User: What is the target, and what is its site like?

Advisor: It is bacterial RecG, an ATP-dependent DNA helicase, though this sequence may be just one domain. The site combines largely nonpolar helical surfaces with neighbouring loops and a few charged side chains.

User: Here is the target: MQDYVGLSTGHMKFLIGALDGEAGDLSLPELPPLPTAASEAAVRDAIAFLRRTSLPIEPRKQWPPGGMTKYAVSGRIRPDLQAQPGRALCVWGDAGWGKLVRQGKYKDGHFADELVAACVELIREWSPEPAPAWVTCVPSKRHPSLMPDFARRLAAALGLPFASVLIQMADRPEQKTMANSAQQARNLDGSLSVIDEDLPPGPVLLVDDMVDSRWTLTVCAWLLRAHGSGEIWPLALADAGMGASDE

And here is the starting design, a 93-residue minibinder: MEEKKLVVMLFREILSVIDDLKDKNPEANKEFKKVFAELLKAIENGIDKKKFLKIFKKFIKLSKKYKKDIDYSNVPRPSKKFKKIIKELKKED

Folding the sequences together gives this model.
Amino acid sequence: MQDYVGLSTGHMKFLIGALDGEAGDLSLPELPPLPTAASEAAVRDAIAFLRRTSLPIEPRKQWPPGGMTKYAVSGRIRPDLQAQPGRALCVWGDAGWGKLVRQGKYKDGHFADELVAACVELIREWSPEPAPAWVTCVPSKRHPSLMPDFARRLAAALGLPFASVLIQMADRPEQKTMANSAQQARNLDGSLSVIDEDLPPGPVLLVDDMVDSRWTLTVCAWLLRAHGSGEIWPLALADAGMGASDE
Amino acid sequence: MEEKKLVVMLFREILSVIDDLKDKNPEANKEFKKVFAELLKAIENGIDKKKFLKIFKKFIKLSKKYKKDIDYSNVPRPSKKFKKIIKELKKED
Repeated sequence: MQDYVGLSTGHMKFLIGALDGEAGDLSLPELPPLPTAASEAAVRDAIAFLRRTSLPIEPRKQWPPGGMTKYAVSGRIRPDLQAQPGRALCVWGDAGWGKLVRQGKYKDGHFADELVAACVELIREWSPEPAPAWVTCVPSKRHPSLMPDFARRLAAALGLPFASVLIQMADRPEQKTMANSAQQARNLDGSLSVIDEDLPPGPVLLVDDMVDSRWTLTVCAWLLRAHGSGEIWPLALADAGMGASDE
Repeated sequence: MEEKKLVVMLFREILSVIDDLKDKNPEANKEFKKVFAELLKAIENGIDKKKFLKIFKKFIKLSKKYKKDIDYSNVPRPSKKFKKIIKELKKED
């Protein structure tokens, strides 16, 4: 299904067909002249396509070279302590949901209810098995209320309890400002912890605003699983795009 | 395929600029729609590195022409791999 990084062949054919209305402007000899209004409809359809298309998140299965010494781990992450595959709602800054995510993070300090509704629809279509029984979020000292507020509203919309069970122990640069994924992993080492409480039982939806190298979700899932949670289903509002290289 | 990822990225960026410009600059919006249609036609016919670079250069030229109207915060953040691929494509031209 995924021929172009989250795009199906059918969706590409639909977009191409919808844009045939601009063929006269391109002087294509095999296409009839089409009205400019078809171009407006094709753009709307492309935006709607982006809004319906989530992206996979594949958590890391290996600790970085040299391990994480403060967590005393190295090599392969134990399979029973790995996150499950997750989803990102959009690409950061895209014409689908990406601009609304960016606005919520850097302008409003609050994610719009429209994004809550979009995530509910995403989860319904994704249908992770076993289903999440509770919701938590990735902490941030830089934006301490942003994700708890969003995750609480999402949990309420899903009919699930919300618990803020992770804490950031020290200030650190935002993951997106770091040069590579190895640096992002090393800056996370020892920086996150579970609050000293019993965790809710069962599978958990782990929510974050943006994913880049996937190290934050990987470490948070490992911490939760090590403290007795059920399966970890990562959900991010946005993928940082192609900037998150495998190295 | 890294080329397919670059094509999808260009697709998303052109569409984002079209969306930014629809109320700000209708003439620029029309020009970016033409580049978008060219990209989609190239995808349908089998896009190669040469066609990709040609369309990418058109996108960059229009972006410079209309730089005052474009929100550059939506420009893709290039990886080291992406920068190397673009440099190689420019050398082959």

How are mutations judged?

Advisor: Every structure and binding outcome here is computed from predicted complexes, and none is measured. Each variant is compared with the baseline, the best design so far. That begins as the starting design, which the model cannot place reliably on the target.

User: The binder's L15, in its first helix, therefore has no known partners. Does L15S leave the predicted affinity intact?

Advisor: No, predicted affinity drops. The variant has no reliable placement either, so contacts cannot explain this. Serine is small, polar and less suited to helices than leucine, any of which might matter. Leucine stays.

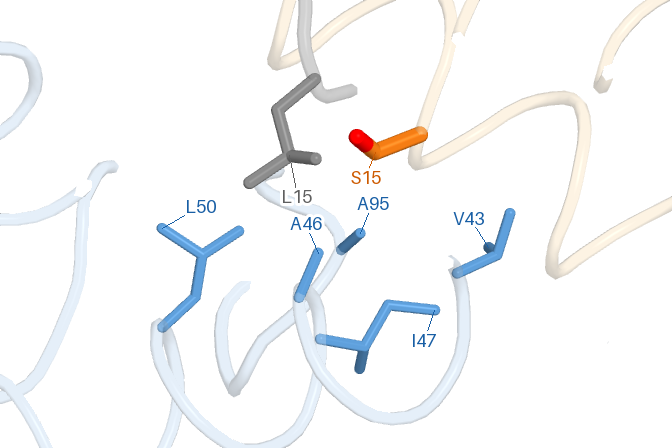
L15S is shown near target V43, A46, I47, L50 and A95, with the old side chain gray, the new one orange and target residues blue. Here and below, any dashes link polar atoms that lie close in one sampled model; a bond that most other predictions lack is treated as absent in the text.

User: The binder's I43, in the second helix, also has no dependable contacts. If we make I43T, do we lose predicted affinity?

Advisor: Yes, it is predicted to fall, and the binding mode stays uncertain. Threonine keeps isoleucine's branching but is smaller and carries a hydroxyl, so lost hydrophobic surface is a possible cause. The baseline is unchanged.

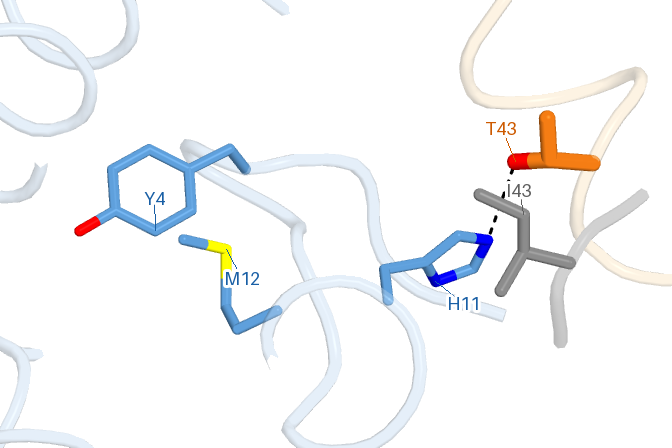
I43T is shown with target Y4, H11 and M12.

User: K41 is on the same binder helix, again without assignable partners. Tell me whether K41A leaves modelled binding better or worse than the baseline.

Advisor: Far better, by prediction. The binder now has a credible position, with A41 grazing target L34. So light a contact hardly accounts for the gain. More plausibly, a long, charged lysine is unwelcome beside this nonpolar loop. K41A becomes the baseline.

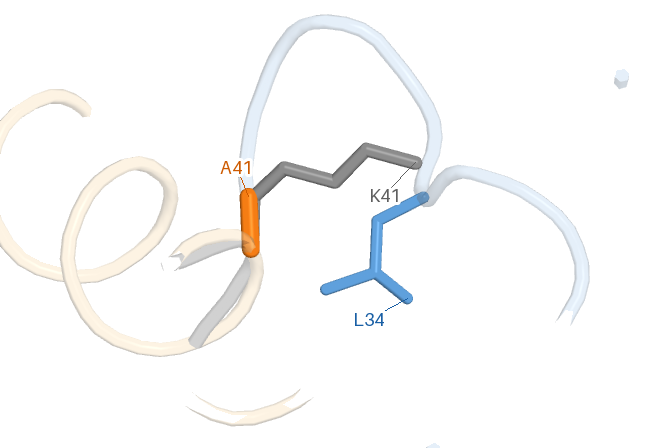
K41A is shown beside target L34, with the old binder laid onto the new pose.

User: The binder's D20, in the first helix, now forms a salt bridge with target K99. So, D20H: good idea or bad idea for binding?

Advisor: Bad idea; predicted binding drops sharply, and the model no longer settles on a placement. Histidine lacks aspartate's negative charge, which suggests that the pairing with K99 helps anchor this baseline. D20 stays.

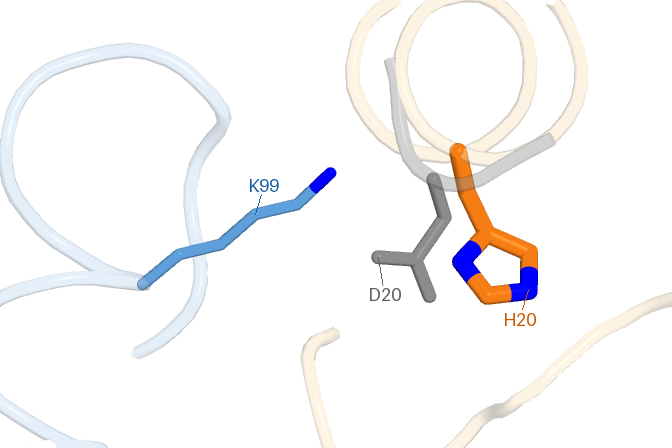
D20H is shown with target K99.

User: E13, also in the binder's first helix, has no consistent target contact. If the baseline acquires E13M, which direction would binding move?

Advisor: Upward, and by a lot, the prediction says. Methionine finds no consistent partner either. Elsewhere, binder E44 gains a hydrogen bond to target H11, while binder S16 loses a backbone hydrogen bond with target K99. The effect seems indirect, and the contacts leave its size unexplained. E13M is carried forward.

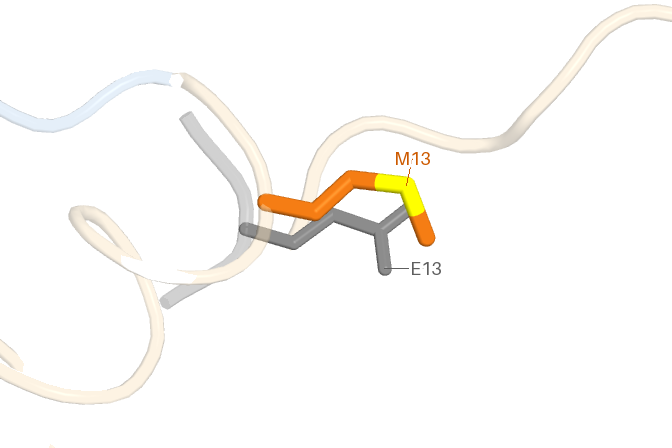
E13M is shown with no target residue close enough to draw.

User: Binder S16 hydrogen-bonds to target K99 and the backbone of G93. Binder L40, in the second helix, rests against target L7 and H11, with a backbone hydrogen bond to H11. Do S16A and L40H together leave predicted affinity intact?

Advisor: No, predicted affinity drops steeply, and the binder repositions. A16 lies against target D94, and H40 only skims target A42. Binder F36 also meets A42, and binder S73 gains a backbone hydrogen bond with target R102. Losing serine's hydroxyl or putting a polar ring in leucine's place could each cost something, but this variant cannot separate them. Neither is kept.

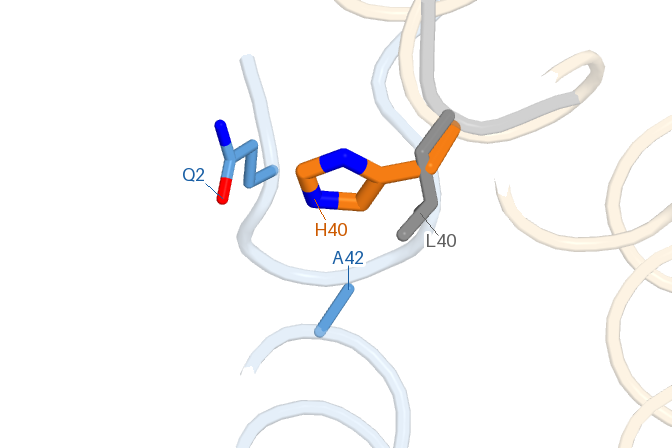
L40H is shown with target Q2 and A42, with the old binder laid onto the new pose.

User: Binder R12, in the first helix, lies against target V91 and D94 and forms a salt bridge with D94. Binder A37, in the second, sits against target A38. If we make R12W and A37L, do we lose predicted affinity?

Advisor: Yes, the computed loss is large. W12 contacts target L50, V91 and D94 but cannot form the salt bridge. L37 only brushes target A37, A38, S39 and A42. The binder moves, and its E44 loses the hydrogen bond to target H11. The missing charge, crowding at position 37, or both may be responsible. The baseline stands.

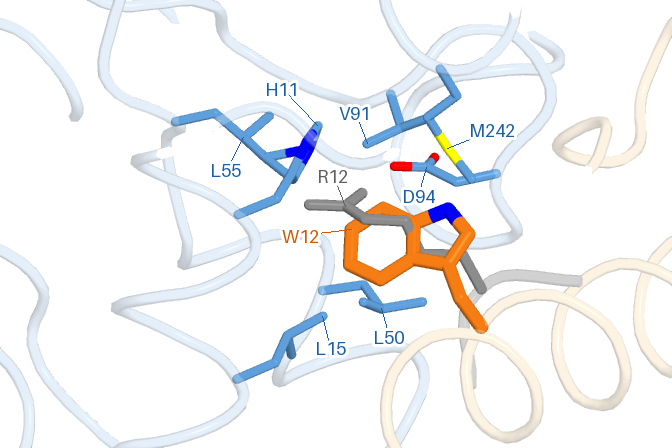
R12W is shown among target H11, L15, L50, L55, V91, D94 and M242.

User: Binder V8, in the first helix, lightly touches target F14, L15, A18 and L19, and binder A41 grazes target L34. Tell me whether V8A with A41L leaves modelled binding better or worse.

Advisor: Better, in the prediction. A8 stays in light contact with target L15 and A18, while L41 settles against target P35. Binder K34 gains contact with target A37. At target R102, binder S73 gains a backbone hydrogen bond and binder N74 loses its hydrogen bond. Leucine may suit the nonpolar proline ring, and alanine favors helices, but neither mutation can take the credit alone. Both enter the baseline.

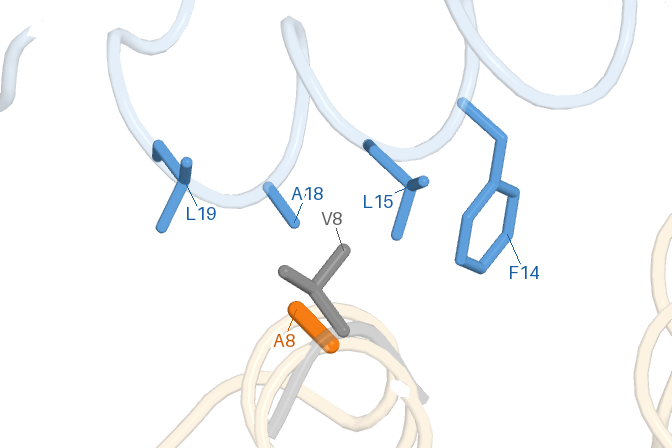
V8A is shown with target F14, L15, A18 and L19.

User: Binder K5, early in the first helix, just reaches target A18. K5E: good idea or bad idea?

Advisor: Neither, really. Predicted binding holds steady. E5 has no lasting target contact, though binder M9 now meets target M242. Tolerating a charge reversal suggests that this position is peripheral. The baseline keeps K5.

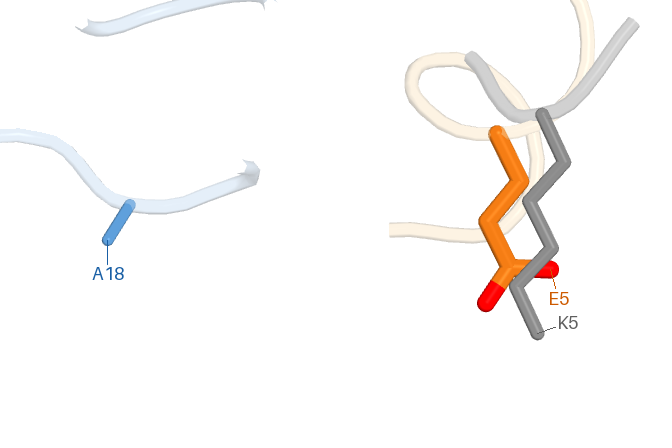
K5E is shown with target A18.

User: Binder S16 now hydrogen-bonds to the backbone of target G93 and A95. Suppose the baseline acquires S16A alone. Which way would binding move?

Advisor: Probably nowhere; the prediction is flat. The hydroxyl's bonds disappear, and A16 makes a backbone hydrogen bond with target K99. The hydroxyl thus looks dispensable, which points to L40H as the likelier cause of the earlier paired loss, although the baseline has since changed. S16 stays.

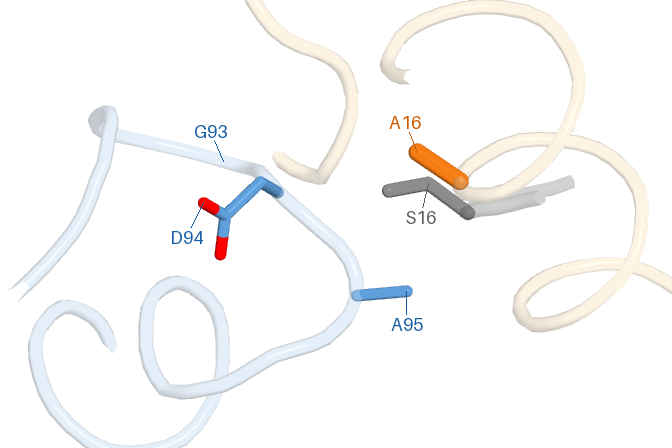
S16A is shown with target G93, D94 and A95.

User: Binder M13 has no regular partner, and V75, in a binder loop, grazes target G93. Do M13R and V75Y together leave predicted affinity intact?

Advisor: No, it is predicted to fall heavily. R13 has no regular partner either, and Y75 merely skims target W92 and G93. The binder takes a different position, losing its K34 contact with target A37 and its S73 hydrogen bonds with target R102. It gains a D20 salt bridge to target K99, an E44 contact with target L34 and an N74 hydrogen bond to target R102, apparently without making up the loss. Either mutation could be responsible, and neither is kept.

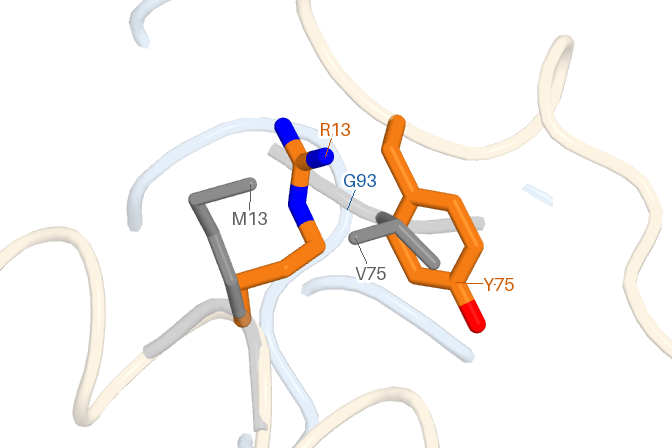
V75Y and M13R are shown with target G93, with the old binder laid onto the new pose.

User: Binder K34, in the second helix, lies along target T36 and A37. If we make K34R, do we lose predicted affinity?

Advisor: No, modelled affinity is about the same. R34 contacts target P35 and A37 and hydrogen-bonds to the P35 backbone. Binder M9 meets target M242, while binder S73 loses its backbone hydrogen bond with target R102. Either long, positive side chain seems to serve along this loop. K34 remains.

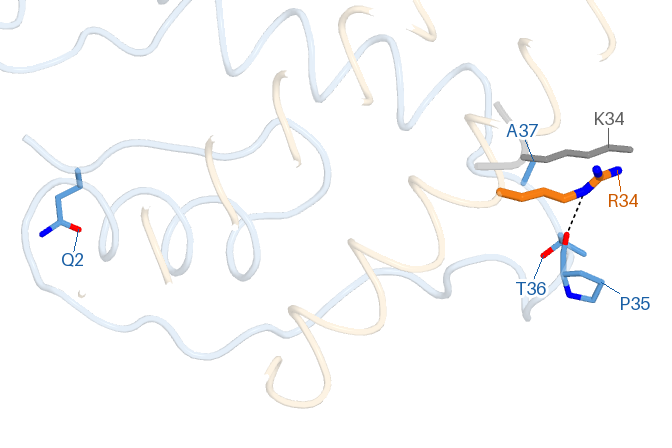
K34R is shown with target Q2, P35, T36 and A37.

User: Back to binder V75 and its faint contact with target G93. Tell me whether V75H leaves modelled binding better or worse.

Advisor: Neither; predicted binding looks about equal. H75 brushes target W92, G93 and K99. Binder N74 takes over from S73 in contacting and hydrogen-bonding to target R102, and binder S16 loses its bond to the target A95 backbone. The loop seems able to trade contacts and accept a ring, though that does not clear the larger tyrosine. V75 stays.

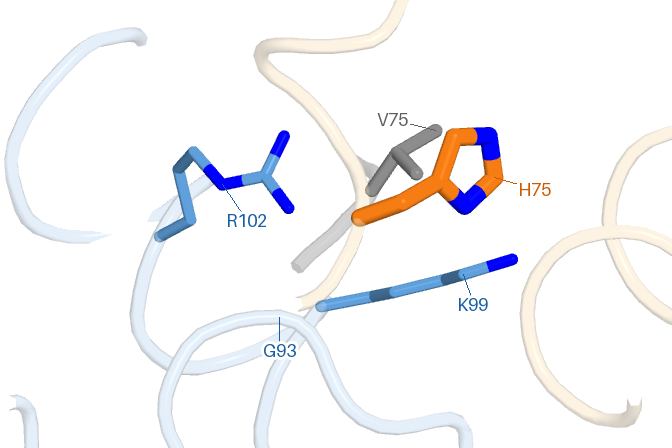
V75H is shown with target G93, K99 and R102.

User: Binder L40 rests against target V5 and H11, with a backbone hydrogen bond to H11, and binder N74, in the loop, leans on target K99. L40Q with N74Y: good idea or bad idea?

Advisor: Bad idea; predicted binding drops. Q40 keeps its interactions with H11 but loses V5, and Y74 lies against target K99 and R102. Binder F11 also loses contact with target L50. Both variants with a polar residue at 40 fare worse, suggesting a preference for hydrophobic packing, but each includes another mutation. The baseline stands.

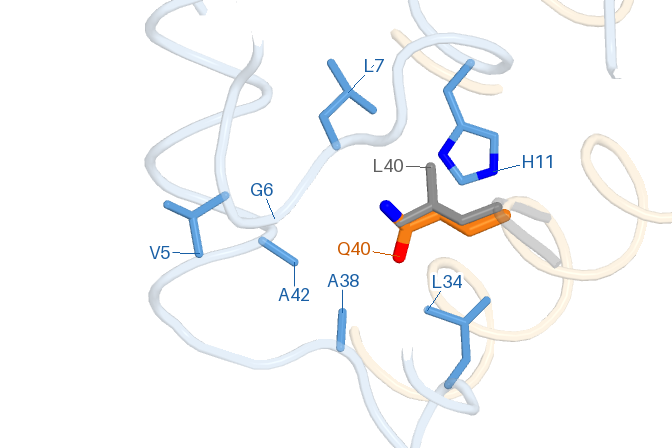
L40Q is shown among target V5, G6, L7, H11, L34, A38 and A42.

User: Binder K81, in the fourth helix, rests against target S245. If the baseline acquires K81R, which direction would binding move?

Advisor: Most likely nowhere; the computed result is about level. R81 holds no steady target contact, so the S245 contact probably contributes little. K81 stays.

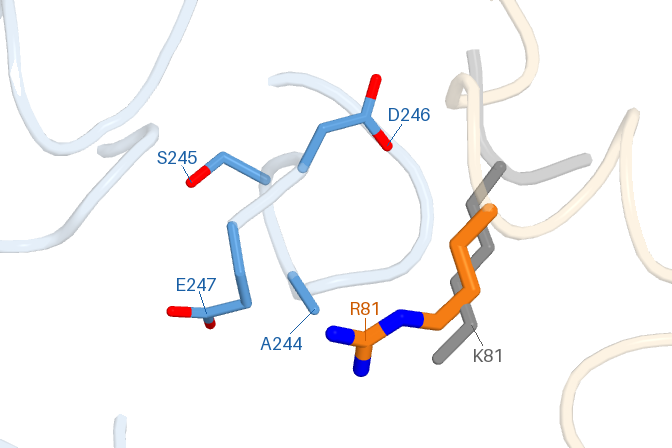
K81R is shown with target A244, S245, D246 and E247.

User: Which design is best overall?

Advisor: The one carrying V8A, E13M and K41L, the last reached by way of alanine. It is predicted to bind far better than the start, with a confidently modelled interface.

Its sequence is: MEEKKLVAMLFRMILSVIDDLKDKNPEANKEFKKVFAELLLAIENGIDKKKFLKIFKKFIKLSKKYKKDIDYSNVPRPSKKFKKIIKELKKED

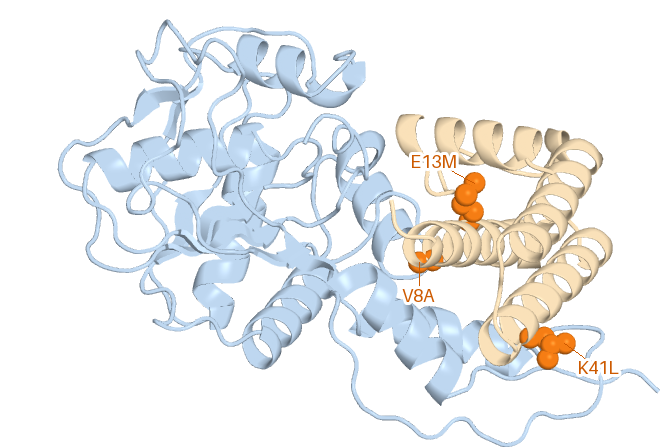
The final complex is shown with the target pale blue, the binder pale orange and the side chains that differ from the start as orange spheres.

User: What does this target want from a binder?

Advisor: The predictions favor a hydrophobic center. Binder F11, L15 and I18 cover the target helix bearing V43, A46, I47 and L50, while binder V7, L40 and I43 meet the region around target V5, H11 and F14. Of these, only 15, 40 and 43 are probed, and every variant making one polar fares worse.

Around that center, the models pair binder R12 with target D94 and binder K33 with target E40, and set the binder's S73 and N74 against target R102 and K99. They favor keeping aspartate at binder position 20, although its salt bridge comes and goes, with alanine or leucine rather than lysine at 41 and methionine rather than glutamate at 13. Binder positions 5, 16, 34, 75 and 81 each tolerate the single mutation tried.

The predictions argue against the pairs R12W with A37L and M13R with V75Y, and above all against polar side chains in the hydrophobic center or a lysine beside target L34 and P35.